Mutating a minibinder against phage protein GP46

The target was phage protein GP46 from Pseudomonadota, possibly a single domain of it.

Target sequence: MDPLLDPITGDYAGPSTDTLANAVYLRLMTPLGGWWADPTLGSRLHELSRSKDSNRIDLLACQYAEQALQPLLQDGRASRVQVSSQRQGPGRLLLNIEVAETGGHIRHFQHQVRIA

Starting binder sequence: DSYLTPEEKLIKPDIHDAALEVQLRGTIRAEENGEPSPETYQAAKDAGRAEYEELMAKFKELVKANHQ

Predicted structure:
């Protein structure tokens, strides 16, 4: 489901208004360089499906996710981002994402990553 | 962009996200429906660009009205 947001008025066509969750999702799902309007937007997570499975891949996934979410700190939607990971079986990694909103609330998101 | 109010500066990231979502949704739909082709990927990109241009045009009119 994709909420329709009018950024000029702030009104939505439907009941869903979780723009932070959407912003996190877009930045993790978009390959870095894949958005023509801002080639700095996106993540390197897609590179991990081509990487050799090693004890470093879990750390890289966290670093790549944190890097992809840095624009949220720069534009004032977040004050802190922290990512941890856990294996979910062969070739699968679950990212646990903690975002401290600028207003003080802590939000939690999960994102699955294909590795190796 | 130094001429934009703080509120106006917050709108531009939302415009980018809205337009990118249109492109990403179109790309995912092409792959899920078994229709991945240069034409369906280009259609997704065109839809995202059209949404971006529409929202930016509305934003420019908002800024113009605010600063008259």
């Amino acid at each position: 489901m994709d909420p329709l947001l009018d950024p000029i008025t702030g009104d939505y066509a439907g009941p869903s208004t979780d723009t932070l969750a959407n912003a996190v999702y877009l930045r993790l799902m978009t390959p870095l360089g894949g958005w023509w309007a801002d080639p700095t937007l996106g993540s390197r997570l897609h590179e991990l499906s081509r990487s050799k499975d090693s004890n470093r891949i879990d750390l890289l996934a966290c670093q790549y996710a944190e890097q992809a979410l840095q624009p949220l700190l720069q534009d004032g939607r977040a004050s802190r981002v922290q990512v941890s990971s856990q294996r979910q079986g062969p070739g699968r990694l679950l990212l646990n994402i903690e975002v401290a909103e600028t207003g003080g609330h802590i939000r939690h998101f999960q994102h699955q990553v294909r590795i190796a | 962009d130094s001429y934009l109010t703080p509120e106006e500066k917050l709108i531009k990231p939302d415009i980018h996200d809205a337009a990118l979502e249109v492109q990403l949704r179109g790309t995912i739909r092409a792959e899920e429906n078994g229709e991945p082709s240069p034409e369906t990927y280009q259609a997704a990109k065109d839809a995202g660009r059209a949404e971006y241009e529409e929202l930016m045009a509305k934003f420019k009119e908002l800024v113009k009205a605010n600063h008259q």

All structures and binding effects described here were computed, and none was measured.

The first design carried H16R, in the binder's first helix, where His16 rested against the target's Ala37. It ranked about level with the starting binder, which remained the current lead. Arginine only grazed target residues Trp35, Ala37 and Asp38, so its length and charge apparently added little.

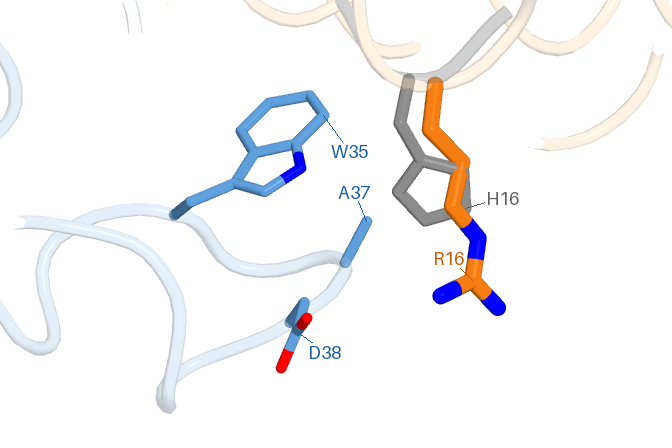
H16R beside target Trp35, Ala37 and Asp38, with the old side chain gray, the new one orange and target residues blue. In every panel, a dashed line is a polar contact in that particular model; the description keeps to bonds found in a majority of the models.

P13L replaced a first-helix proline that had no consistent contact with the target. This design was a far better predicted binder and became the current lead. Leucine lay against the target's Asp75. It also supplies the backbone NH that proline lacks, so a more regular helix may have contributed alongside the new contact.

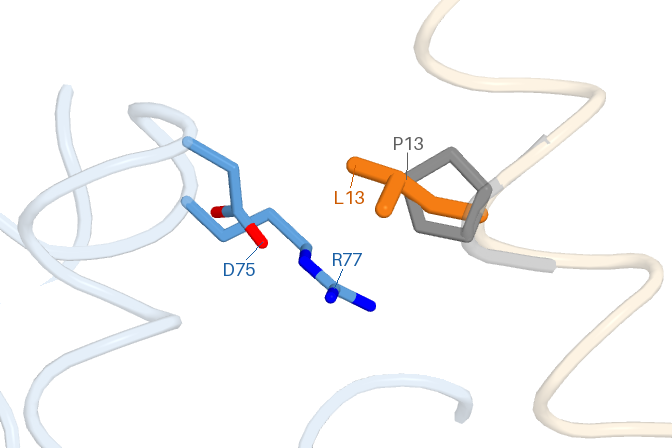
P13L with target Asp75 and Arg77.

Binder Ala19, also in the first helix, sat against the target's Trp35. With A19T, the design ranked lower than the current lead. Threonine kept only a faint contact with the tryptophan, suggesting that its branched, partly polar side chain fitted the ring less well than a methyl group.

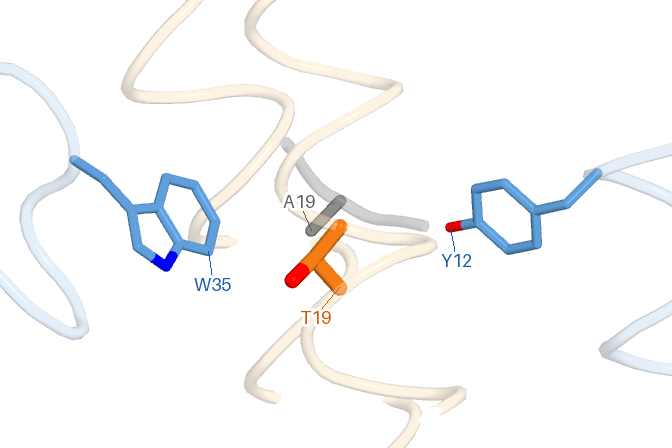
A19T with target Tyr12 and Trp35.

Next door, A18D changed an alanine that touched the target's Pro7. The result was a much poorer predicted binder, which could not be placed reliably on the target. Forcing a charge into a small nonpolar contact is a plausible cause.

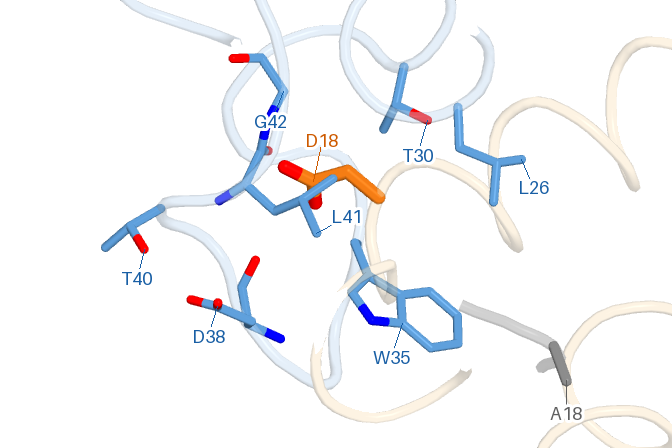
A18D overlaid on the earlier design's pose, with target Leu26, Thr30, Trp35, Asp38, Thr40, Leu41 and Gly42.

H16T returned to binder His16, which in the current lead only brushed target Trp35 and Ala37. The design ranked higher and was carried forward. Threonine settled against Trp35, and the binder gained contacts elsewhere, including Ala18 with target Leu5 and Tyr52 with target Trp35. A compact side chain may have let the helix seat more snugly than histidine or arginine did.

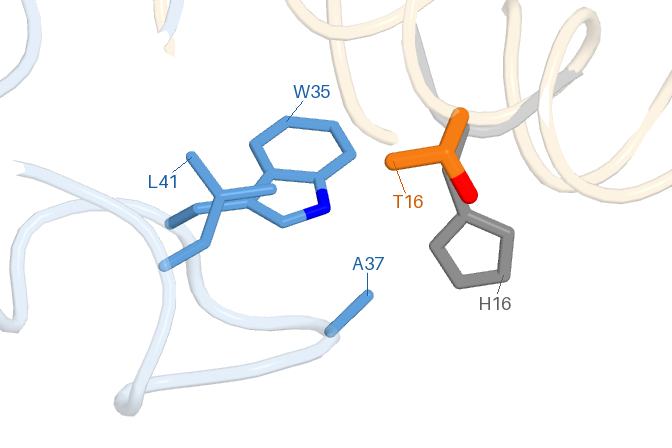
H16T with target Trp35, Ala37 and Leu41.

I11V shortened a first-helix isoleucine that lightly touched the target's Pro7 and Ile8. The ranking was essentially unchanged, and the current lead stayed. Valine made no lasting contact, and binder Ala18 and Leu55 lost touch with target Leu5 and Pro7, respectively. These contacts seemed dispensable.

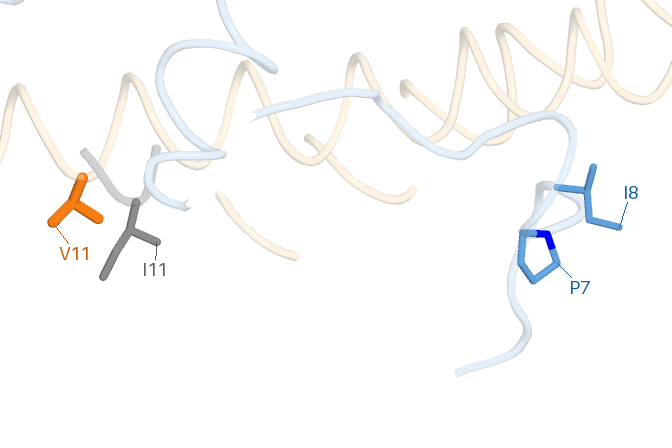
I11V with target Pro7 and Ile8.

In the binder's second helix, Tyr52 lay across target Trp35, Trp36 and Ala37. Y52N gave a poorer predicted binder. Asparagine reached only Trp36, the binder moved, and its Asp14 and Ile15 came away from target Pro7. A small amide probably could not replace the broad surface of an aromatic ring.

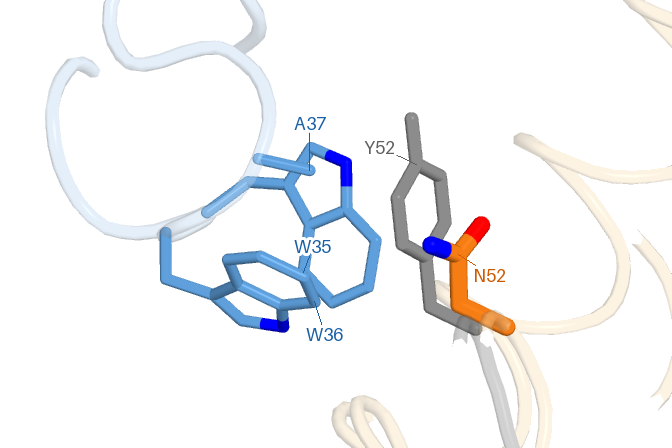
Y52N with target Trp35, Trp36 and Ala37.

A19M put methionine in place of the binder alanine that contacted target Trp35. This design ranked far below the current lead. Methionine still met the tryptophan, but the binder was displaced and lost contacts with target Leu41, Pro7 and Ile8. Together with the threonine result, this suggested room for little more than alanine.

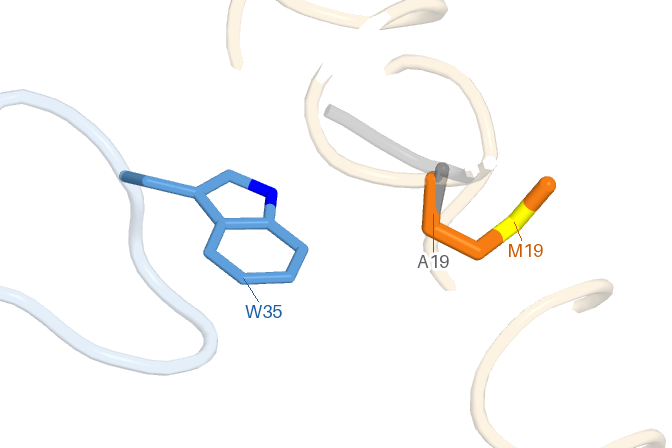
A19M with target Trp35.

G48S added a side chain to a second-helix glycine in marginal contact with target Trp35. A better predicted binder resulted, and it took over as the current lead. Serine hydrogen-bonded to target Trp36, which binder Lys45 now touched too, although contacts with target Leu5, Pro7 and Leu41 were lost. The small hydroxyl probably added a bond without crowding, and serine may also have steadied the helix.

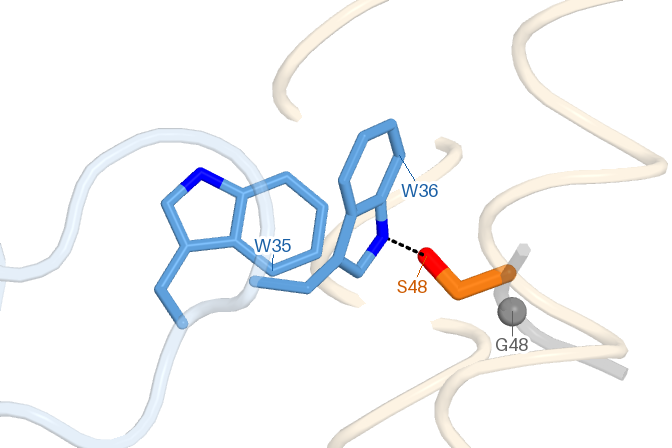
G48S with target Trp35 and Trp36.

Ile28, in the binder's first helix, skimmed the target's Tyr25 and Met29. The I28E design ranked lower. Glutamate skimmed the same pair, while binder Asp14 lost its hydrogen bond to target Tyr12 and binder Ile15 left target Pro7. A charge may be unwelcome beside these largely nonpolar residues, but the local contacts did not explain the result.

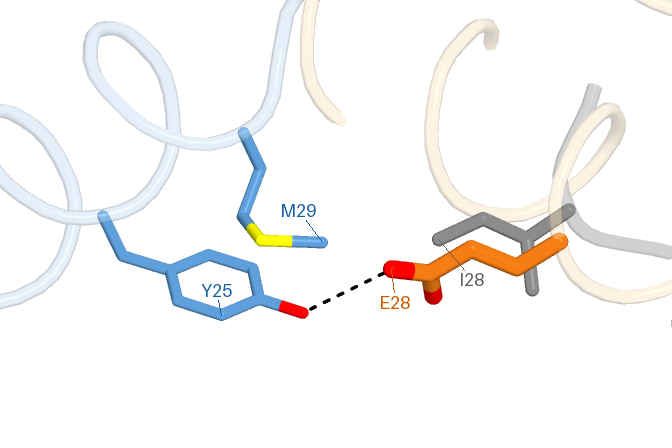
I28E with target Tyr25 and Met29.

D17N altered a first-helix aspartate that formed salt bridges with target Arg27 and Arg77 and touched Leu26. It produced a poorer predicted binder. Asparagine hydrogen-bonded to target Arg27 and the backbone of Thr19, and touched Asn22, Ala23 and Leu26. The binder also slid, giving up hydrogen bonds to target Tyr12 and Asn22. The new neutral contacts apparently could not make up for the lost charge pairing.

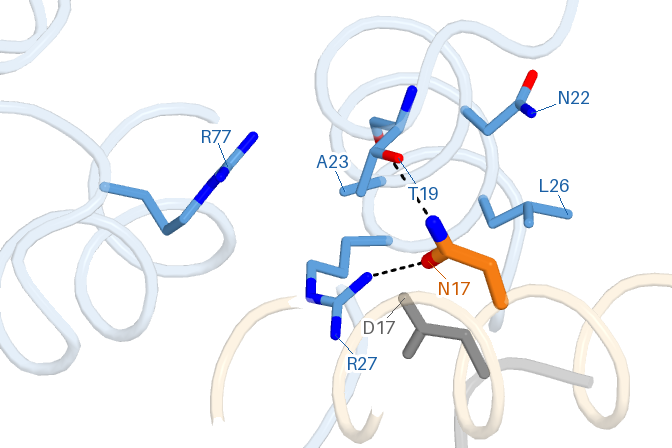
D17N with target Thr19, Asn22, Ala23, Leu26, Arg27 and Arg77.

D17Q exchanged the same arginine-bridging aspartate for glutamine. The design ranked much lower than the current lead, and no dependable binding arrangement emerged. Glutamine lacks the charge, as asparagine does, and its extra length may have made the fit harder still.

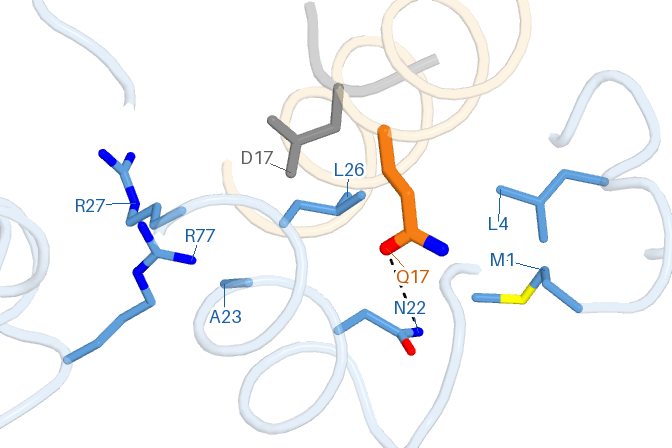
D17Q with target Met1, Leu4, Asn22, Ala23, Leu26, Arg27 and Arg77.

Binder Arg49 leaned on the target's Trp36 from the second helix. R49P made a far poorer predicted binder, whose position on the target was uncertain. Proline removed a long side chain suited to lying along an aromatic ring and probably distorted the helix too; this design could not separate the two effects.

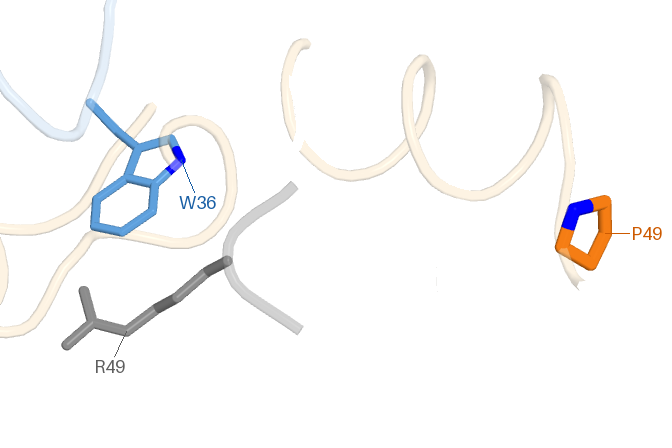
R49P overlaid on the earlier design's pose, with target Trp36.

R25K swapped a first-helix arginine that just reached the target's Asp2. Predicted binding was about the same, so the current lead was kept. Lysine found no regular partner, and binder Lys58 lost contact with target Ile8. Position 25 appeared to be peripheral, with either positive residue acceptable.

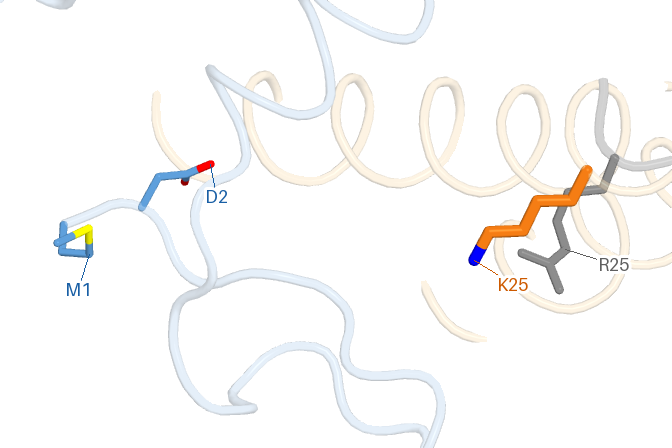
R25K with target Met1 and Asp2.

L20Y enlarged a first-helix leucine nestled among target Leu26, Thr30 and Trp35. The design fell far lower in the ranking. Tyrosine kept those neighbors, reached Leu41 and hydrogen-bonded to Thr30. Binder Asp14 also gained a salt bridge to target Arg77, while binder Lys45 left target Trp36. These mostly added contacts did not account for the drop, though the rigid ring may have strained a site better sized for leucine.

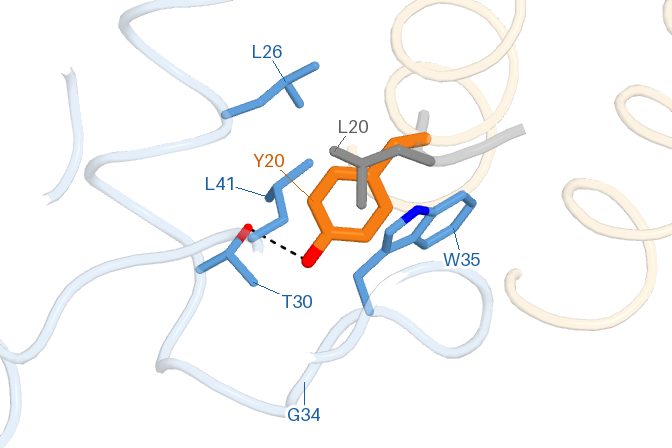
L20Y with target Leu26, Thr30, Gly34, Trp35 and Leu41.

S48L replaced the binder serine that hydrogen-bonded to target Trp36. This was a much poorer predicted binder. Leucine met target Leu4 instead as the binder repositioned, gaining some contacts but losing others with target Arg77, Tyr12 and Pro7. Since even glycine had been tolerated here, bulk probably mattered as well as the missing hydroxyl.

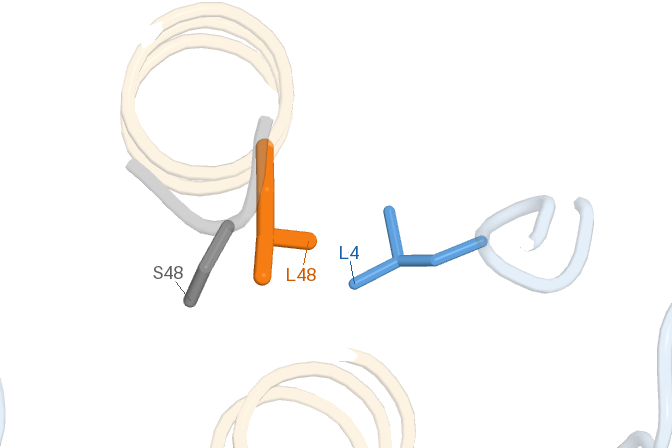
S48L with target Leu4, the old binder overlaid on the new pose.

D17I placed a hydrophobic side chain where binder Asp17 paired with target Arg27 and Arg77. The design ranked far lower and yielded no trustworthy model of the complex. Isoleucine can form neither salt bridges nor side-chain hydrogen bonds, so it likely left both arginines unsatisfied.

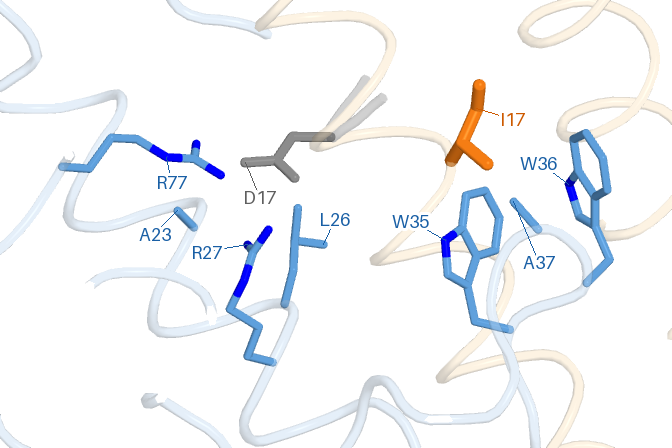
D17I overlaid on the earlier design's pose, with target Ala23, Leu26, Arg27, Trp35, Trp36, Ala37 and Arg77.

L13P restored proline at binder position 13, where leucine now touched target Asp75 and Arg77. The reversal was a far poorer predicted binder. Proline reached only Asp75, and the binder shifted, losing contacts with target Tyr12, Pro7 and Trp36. Touching Asp75 was thus not enough, and leucine's advantage more likely lay in its reach and its compatibility with a helix.

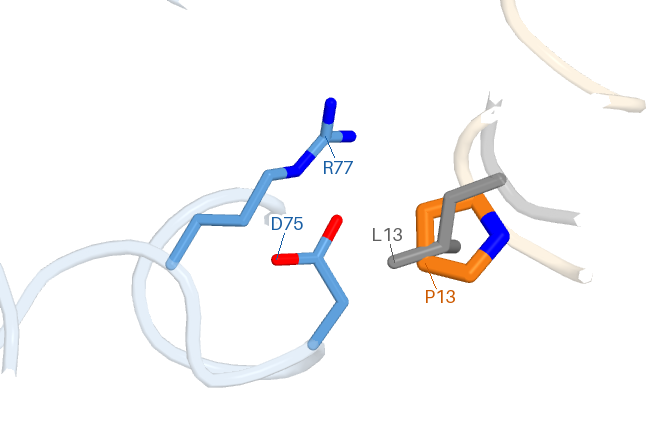
L13P with target Asp75 and Arg77.

The best design overall combined P13L, H16T and G48S. It ranked far higher than the starting binder, and its interface was predicted with confidence.

Final binder sequence: DSYLTPEEKLIKLDITDAALEVQLRGTIRAEENGEPSPETYQAAKDASRAEYEELMAKFKELVKANHQ

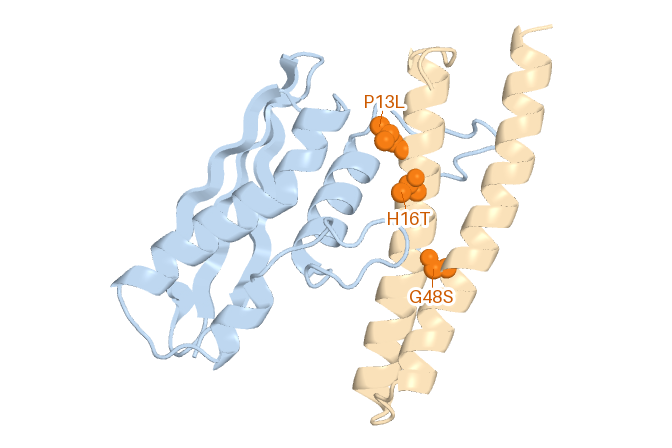
The final complex, with the target pale blue, the binder pale orange and side chains that differ from the start as orange spheres.

On the binder's first helix, the predictions favored a negative charge at position 17, facing target Arg27 and Arg77, and leucine at 13, beside target Asp75 and Arg77. Around target Trp35, they favored modest side chains: threonine at 16, alanine at 19 and leucine at 20, which also met target Leu26 and Thr30. Alanine was preferred to aspartate at 18, and isoleucine to glutamate at 28, while positions 11 and 25 tolerated conservative mutations.

On the second helix, the predictions favored surrounding target Trp36 with a small hydrogen-bonding serine at 48, arginine at 49 and an aromatic ring at 52. They argued against neutralizing position 17, putting proline at 13 or 49, and adding bulk at 19, 20 or 48, even when the larger side chain made extra contacts.